Side-chain swaps in a minibinder for a DUF3617 family protein

The target is a DUF3617 family protein from Parvularcula marina.

Target sequence: MSIFLGLLAGMTLLGQTDAGTLYARDFQGEFAPKGSCAMPTEHWVFTAREVTQGKIACQVASLSSQDGHVVVATRNCTKNGQPLPDRHYSLDLMSEDMVKVQVGETASLLQRCPTNR

Starting binder, the first baseline: SEEEEKAAVDREIEALLREMRALDPAFYRFLLNYYQRNYRSGGASAEDRREALRELREMYEFEKRRRAQ

Structure prediction before any mutation:
């Protein structure tokens, strides 16, 4: 009995507390405003190492989580190859298919795009 | 008629947004702006509005479930 409960707790812990696990599970991938997944210029792409948003590209520097939000702290951001200040992306799951992304005071509602686009 | 149906769906959406405001004012303001920009302002059909209503309900129920945990 205790071994079974311990295994369930271990599995739950691995899936709940690590910002990297939440980021990979819920937020990595390609996203766009509703109806815009066929328009590459509208894409936001989150990977383990990079965040891109149109002409903006940033390196992932760290991940943290608070109350189910994931914050992606980035560095070495560029726009069209020109340096930008570091950016933080606050990610919040709004439904299984929809995420809210906040950068500064601007928030966007994005839909996950199908893979292999 | 199409216009009567649009108005009826808009009333349901607005009632849902009032419930969202009671849950979390920031959540409400974000989704109100989303609805107004993408559906209320013009050419959205009654069917598009019904789809928006379903999506807004899904997001509201998702947020309620998350807060209950």
């Amino acid at each position: 009995m205790s071994i079974f409960l311990g295994l369930l707790a271990g599995m739950t812990l691995l899936g709940q507390t690590d910002a990297g696990t939440l980021y990979a599970r819920d937020f990595q991938g390609e996203f766009a405003p509703k109806g815009s997944c066929a328009m590459p210029t509208e894409h936001w792409v989150f990977t383990a190492r990079e965040v891109t948003q149109g002409k903006i590209a940033c390196q992932v520097a760290s991940l943290s989580s608070q109350d189910g939000h994931v914050v992606v702290a980035t560095r070495n951001c560029t726009k069209n190859g020109q340096p930008l200040p570091d950016r933080h992306y606050s990610l919040d799951l709004m439904s299984e298919d929809m995420v809210k992304v906040q950068v500064g005071e601007t928030a966007s509602l994005l839909q996950r795009c199908p893979t292999n686009r | 008629s199409e216009e009567e149906e649009k108005a009826a769906v808009d009333r349901e959406i607005e009632a849902l947004l009032r419930e969202m405001r009671a849950l979390d004012p920031a959540f409400y303001r974000f989704l109100l702006n989303y609805y107004q920009r993408n559906y209320r302002s013009g050419g959205a059909s009654a069917e598009d509005r019904r789809e928006a209503l379903r999506e807004l309900r899904e997001m509201y129920e998702f947020e309620k479930r998350r807060r209950a945990q």

Every structure and outcome here is a computed prediction, and none has been checked by experiment.

Problem: Consider the swap E55Q for the binder. Is it worth making?

Solution: Probably not; binding is predicted to fall. Glu55, in the binder's third helix, rests against the target's loop residue Lys34 and forms a salt bridge with it. Glutamine has a similar shape but no charge, and the variant cannot be placed reliably on the target. The charge pairing probably matters.

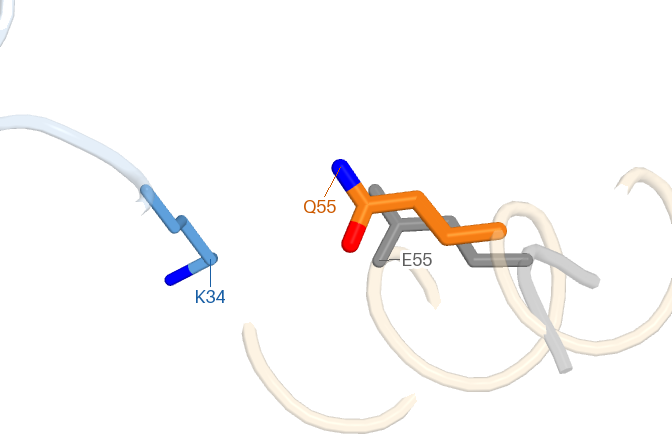
The E55Q swap beside target Lys34, with the old side chain in gray, the new one in orange and the target's residues in blue. The close-ups each come from a single predicted structure, whose polar contacts are dashed; only those that persist from model to model count as bonds in the text.

Problem: Determine whether the R66N variant retains, exceeds or falls short of the baseline's predicted binding.

Solution: It falls far short. Arg66, late in the binder's third helix, forms a salt bridge with the target's Asp92 and a hydrogen bond to the backbone of its Leu93, both in a strand. With asparagine, no dependable binding position emerges. This short, neutral side chain probably cannot replace arginine's reach and charge.

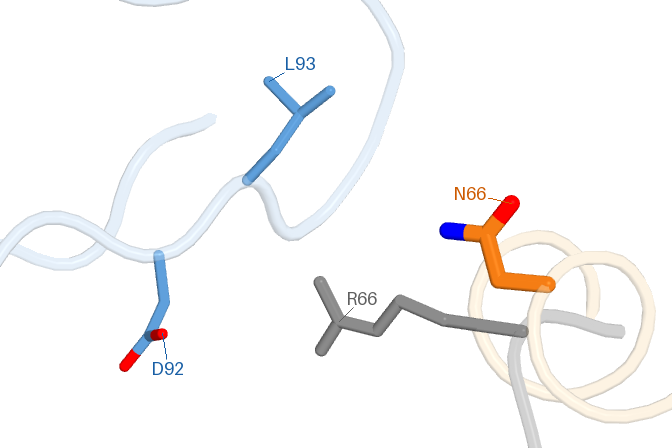
The R66N swap with target Asp92 and Leu93.

Problem: Is the target expected to be bound less tightly after R66M?

Solution: Yes, much less tightly. Methionine keeps a good part of arginine's length but can neither pair with the target's Asp92 nor donate a side-chain hydrogen bond to its Leu93. The modelled complex is again uncertain, suggesting that length alone is not enough.

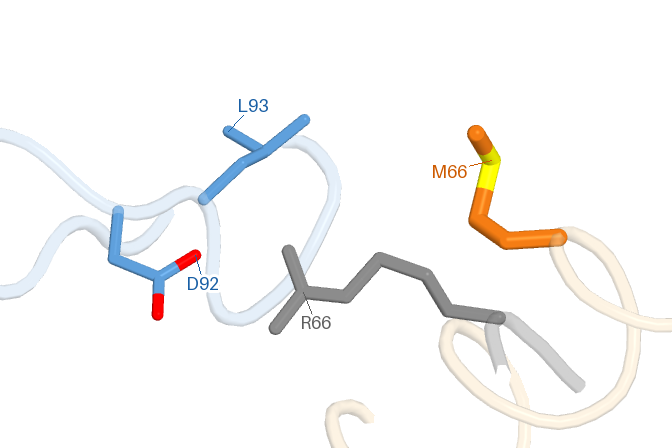
The R66M swap with target Asp92 and Leu93.

Problem: Classify the E58Y variant as affinity-enhancing, affinity-reducing or neutral in the predictions.

Solution: Strongly affinity-reducing. Glu58, in the binder's third helix, lies against Ser95 in a target loop. A bulky aromatic ring may suit this polar spot poorly, but the variant yields no trustworthy arrangement in which to check that idea.

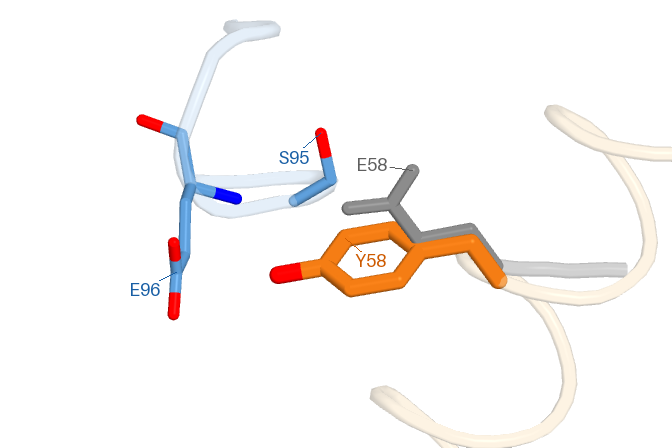
The E58Y variant laid onto the baseline's pose, with target Ser95 and Glu96.

Problem: Does predicted binding survive F27M intact?

Solution: Yes, and it improves greatly. Phe27, in the binder's second helix, touches the target's loop residue Met94, and methionine does the same. A flexible hydrophobic chain may settle against Met94 more comfortably than a rigid ring, although the unchanged contact does not itself explain the gain. F27M is carried forward in the new baseline.

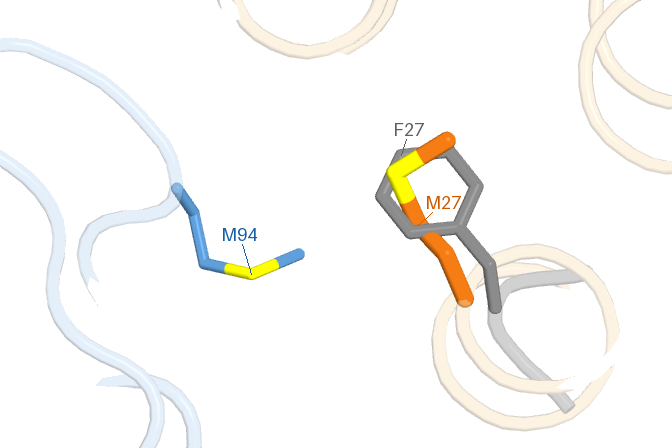
The F27M swap with target Met94.

Problem: Does L31F sacrifice predicted binding strength?

Solution: Yes, some strength is lost. Leu31, a helical turn from Met27 in the binder, also sits against the target's Met94. Phenylalanine keeps that contact and reaches the target's Leu109, while binder Met59 picks up target Met98. However, binder Met27 loses its contact with Met94. The larger ring may crowd a neighbour that was already well placed.

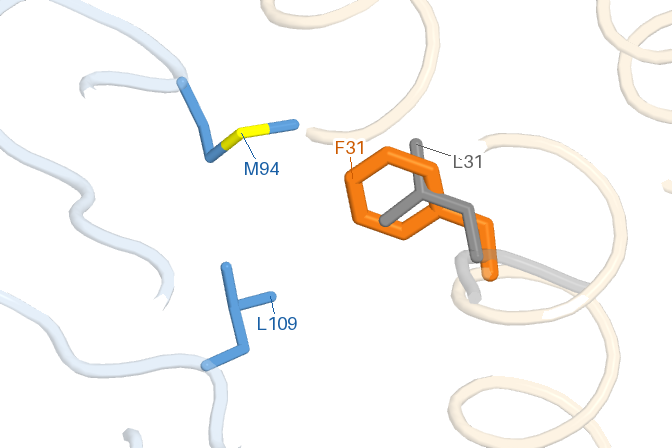
The L31F swap with target Met94 and Leu109.

Problem: Would F30Y be worth making in the binder?

Solution: Probably not; a large drop in binding is predicted. From the binder's second helix, Phe30 covers the target's Met94 and the strand residues Lys100, Ala107, Ser108 and Leu109. Tyrosine adds only a hydroxyl, yet the variant finds no convincing position on the target. The site may lack room or a hydrogen-bond partner for that group.

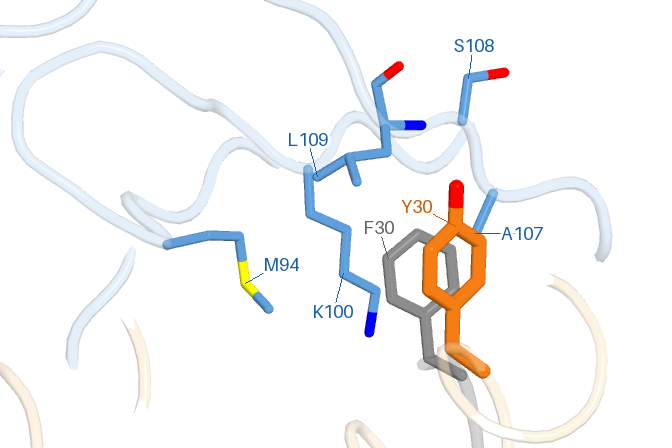
The F30Y variant laid onto the baseline's pose, with target Met94, Lys100, Ala107, Ser108 and Leu109.

Problem: Determine whether the E51D variant retains, exceeds or falls short of the baseline's predicted binding.

Solution: It roughly retains it. Glu51, in the binder's third helix, shares the target's Lys34 with Glu55 as a salt-bridge partner. The shorter aspartate keeps the charge but only grazes the lysine, so this bridge seems to contribute little. The baseline keeps Glu51.

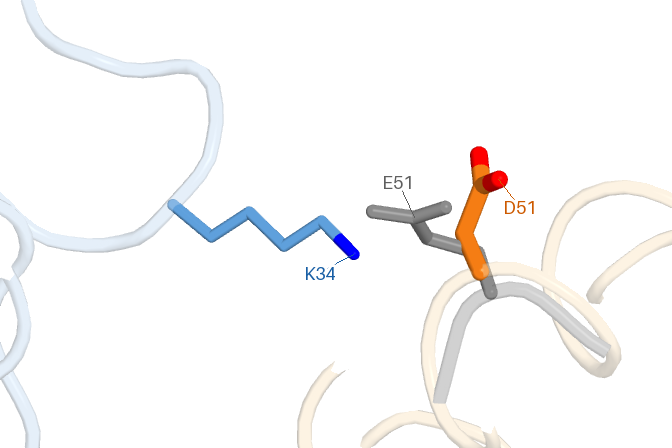
The E51D swap with target Lys34.

Problem: Is the target expected to be bound less tightly after E51A?

Solution: No, about equally tightly. Alanine removes the charge altogether and hardly meets the target's Lys34. Set beside E55Q, this suggests that binder Glu55 is the lysine's more important partner; salt bridges to the same residue need not be equally valuable. The swap is not adopted.

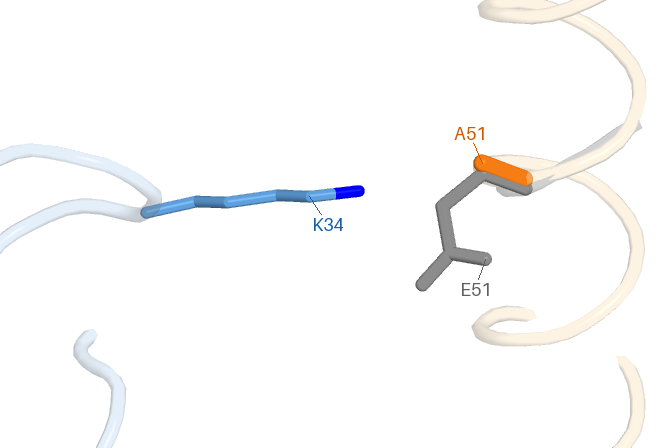
The E51A swap with target Lys34.

Problem: Classify the F30L variant as affinity-enhancing, affinity-reducing or neutral in the predictions.

Solution: Affinity-reducing, by a wide margin. Leucine still touches the target's Lys100, Ala107 and Leu109 but gives up Met94 and Ser108. New contacts from binder Tyr34 to target Lys34 and Met98, and from binder Met59 to Met98, do not compensate. Together with F30Y, this points to a site suited to a broad, flat, nonpolar ring.

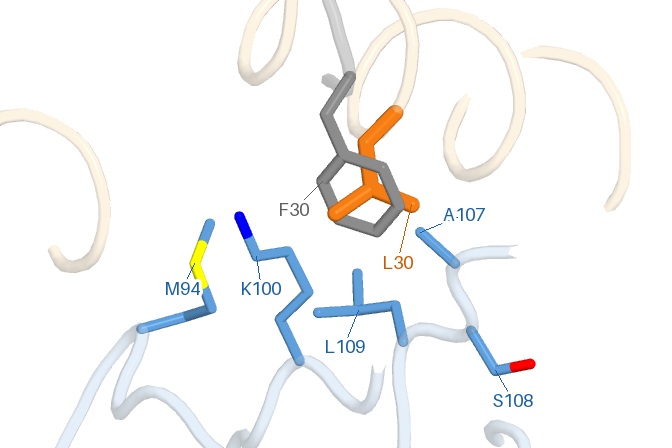
The F30L swap with target Met94, Lys100, Ala107, Ser108 and Leu109.

Problem: Does predicted binding survive R66S intact?

Solution: No, it weakens. Serine makes no lasting contact with the target, so the links to its Asp92 and Leu93 disappear. The drop is milder than with asparagine or methionine, though those were compared with a baseline lacking Met27. All of these swaps remove arginine's charged, hydrogen-bonding tip, the likely common cause.

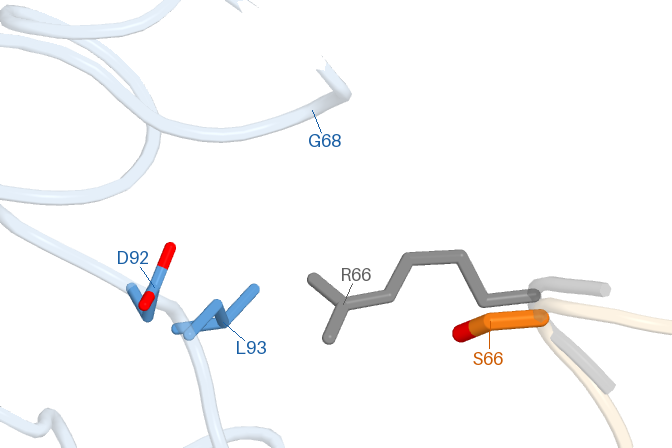
The R66S swap with target Gly68, Asp92 and Leu93.

Problem: Does F62A sacrifice predicted binding strength?

Solution: Yes, a great deal. Phe62, in the binder's third helix, lies across the target's Leu93, Met94 and Ser95, whereas alanine just brushes Met94. Binder Met59 gains target Met98, but binder Glu58 leaves Ser95 and Arg66 loses its salt bridge to target Asp92. The ring appears to keep its neighbours in position as well as covering the target.

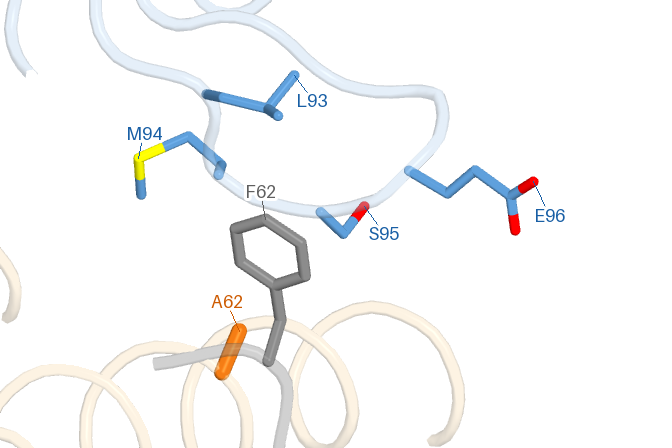
The F62A swap with target Leu93, Met94, Ser95 and Glu96.

Problem: Is F62I a worthwhile swap for the binder?

Solution: Probably not; binding is predicted to fall sharply. Isoleucine is hydrophobic, but it is shorter than phenylalanine and branches close to the backbone. It probably cannot span the target's Leu93 to Ser95 as the ring does, although the modelled complex is too uncertain to show this.

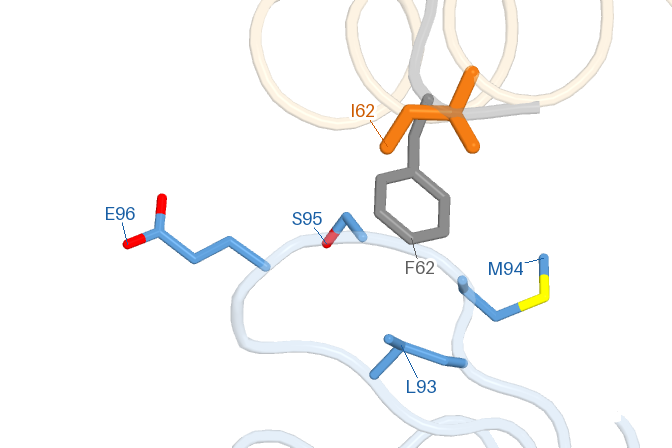
The F62I swap with target Leu93, Met94, Ser95 and Glu96.

Problem: Determine whether the M59L variant retains, exceeds or falls short of the baseline's predicted binding.

Solution: It falls far short. Met59 reaches from the binder's third helix to the target's Met94 and Leu109. Leucine keeps Met94 but misses Leu109, and binder Leu31 also parts from Met94. Methionine's longer, unbranched chain seems better able to fit within this hydrophobic cluster.

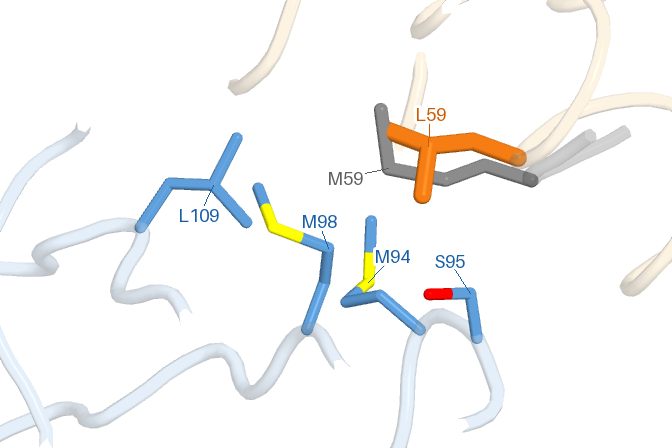
The M59L swap with target Met94, Ser95, Met98 and Leu109.

Problem: Is the target expected to be bound less tightly after F62M?

Solution: Yes, far less tightly. Methionine preserves the contacts with the target's Leu93 and Ser95 but loses Met94, and a new contact between binder Met59 and target Met98 does not make up for it. With alanine and isoleucine also faring badly, the ring's breadth looks important. The exchange that helps at binder position 27 does not transfer here.

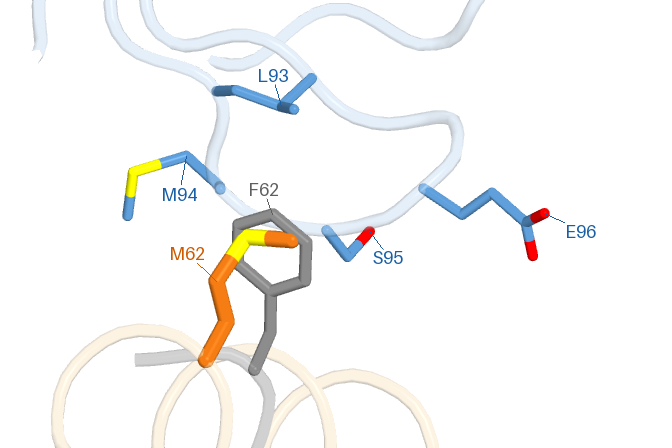
The F62M swap with target Leu93, Met94, Ser95 and Glu96.

Problem: Classify the S41D variant as affinity-enhancing, affinity-reducing or neutral in the predictions.

Solution: Affinity-enhancing. Position 41 lies in the binder's second helix, and neither serine nor aspartate keeps in touch with the target, so the contacts do not explain the gain. An effect on the binder's own shape or overall charge is possible. S41D joins F27M in the baseline.

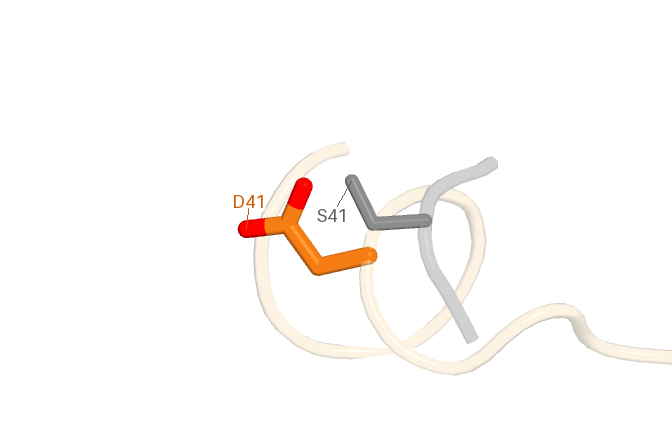
The S41D swap, with no target residue close enough to be drawn.

Problem: Does predicted binding survive D48E intact?

Solution: Yes, essentially intact. Asp48, early in the binder's third helix, has no stable contact with the target, and neither does glutamate. Lengthening the side chain while keeping its charge seems to matter little here. The baseline keeps Asp48.

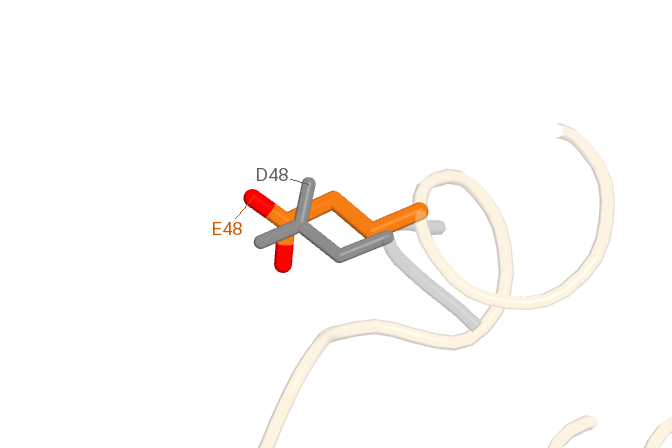
The D48E swap, with no target residue near enough to be drawn.

Problem: Does L31A sacrifice predicted binding strength?

Solution: Yes, heavily. Alanine no longer reaches the target's Met94, and binder Met27 loses it too. Elsewhere, binder Glu51 settles against target Lys34, while binder Glu58 gains a hydrogen bond to target Ser95 but comes close to the like-charged Asp97. Since both a smaller and a larger residue at position 31 separate Met27 from Met94, leucine seems well sized to support that packing.

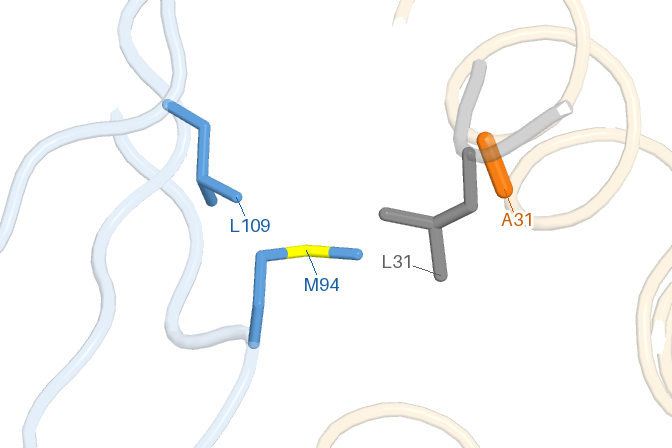
The L31A swap with target Met94 and Leu109.

The best design overall carries F27M and S41D. It is predicted to bind far better than the starting binder, and its interface is modelled with confidence.

Final binder: SEEEEKAAVDREIEALLREMRALDPAMYRFLLNYYQRNYRDGGASAEDRREALRELREMYEFEKRRRAQ

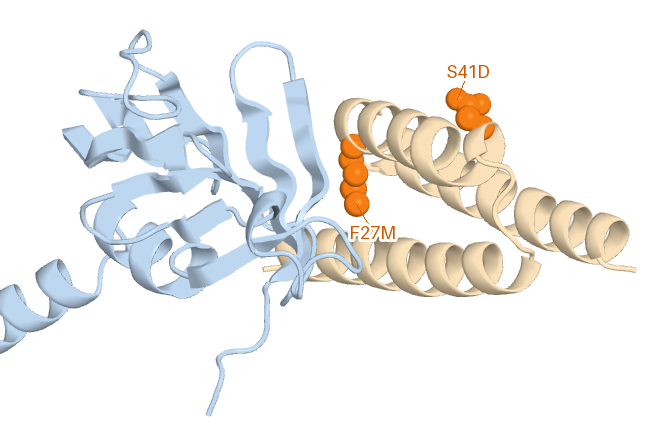
The whole final complex, with the target in pale blue, the binder in pale orange and the side chains that differ from the start as orange spheres.

Against this target, the predictions favor a closely fitted hydrophobic cluster around its Met94 and Leu109. On the binder's second helix, that means a flexible methionine at 27, phenylalanine at 30 and a medium-sized leucine at 31; Tyr34 also touches Leu109, but its importance is untested. On the third helix, it means methionine at 59 and phenylalanine at 62, whose ring covers the target from Leu93 to Glu96 in the final model.

Around that cluster, the predictions favor binder Arg66 for the target's Asp92 and Leu93 backbone, Glu55 for its Lys34, and Glu58 beside its Ser95. Binder positions 48 and 51 tolerate the swaps tried, and aspartate is preferred to serine at 41 for reasons the contacts do not reveal.

The changes to avoid, according to the predictions, are removing the charge at 55 or 66, replacing the rings at 30 or 62 with nonaromatic side chains, putting tyrosine at 30 or 58, shrinking or enlarging Leu31, and using branched leucine at 59. New contacts are a poor guide when they come at the cost of the existing fit around the target's Met94.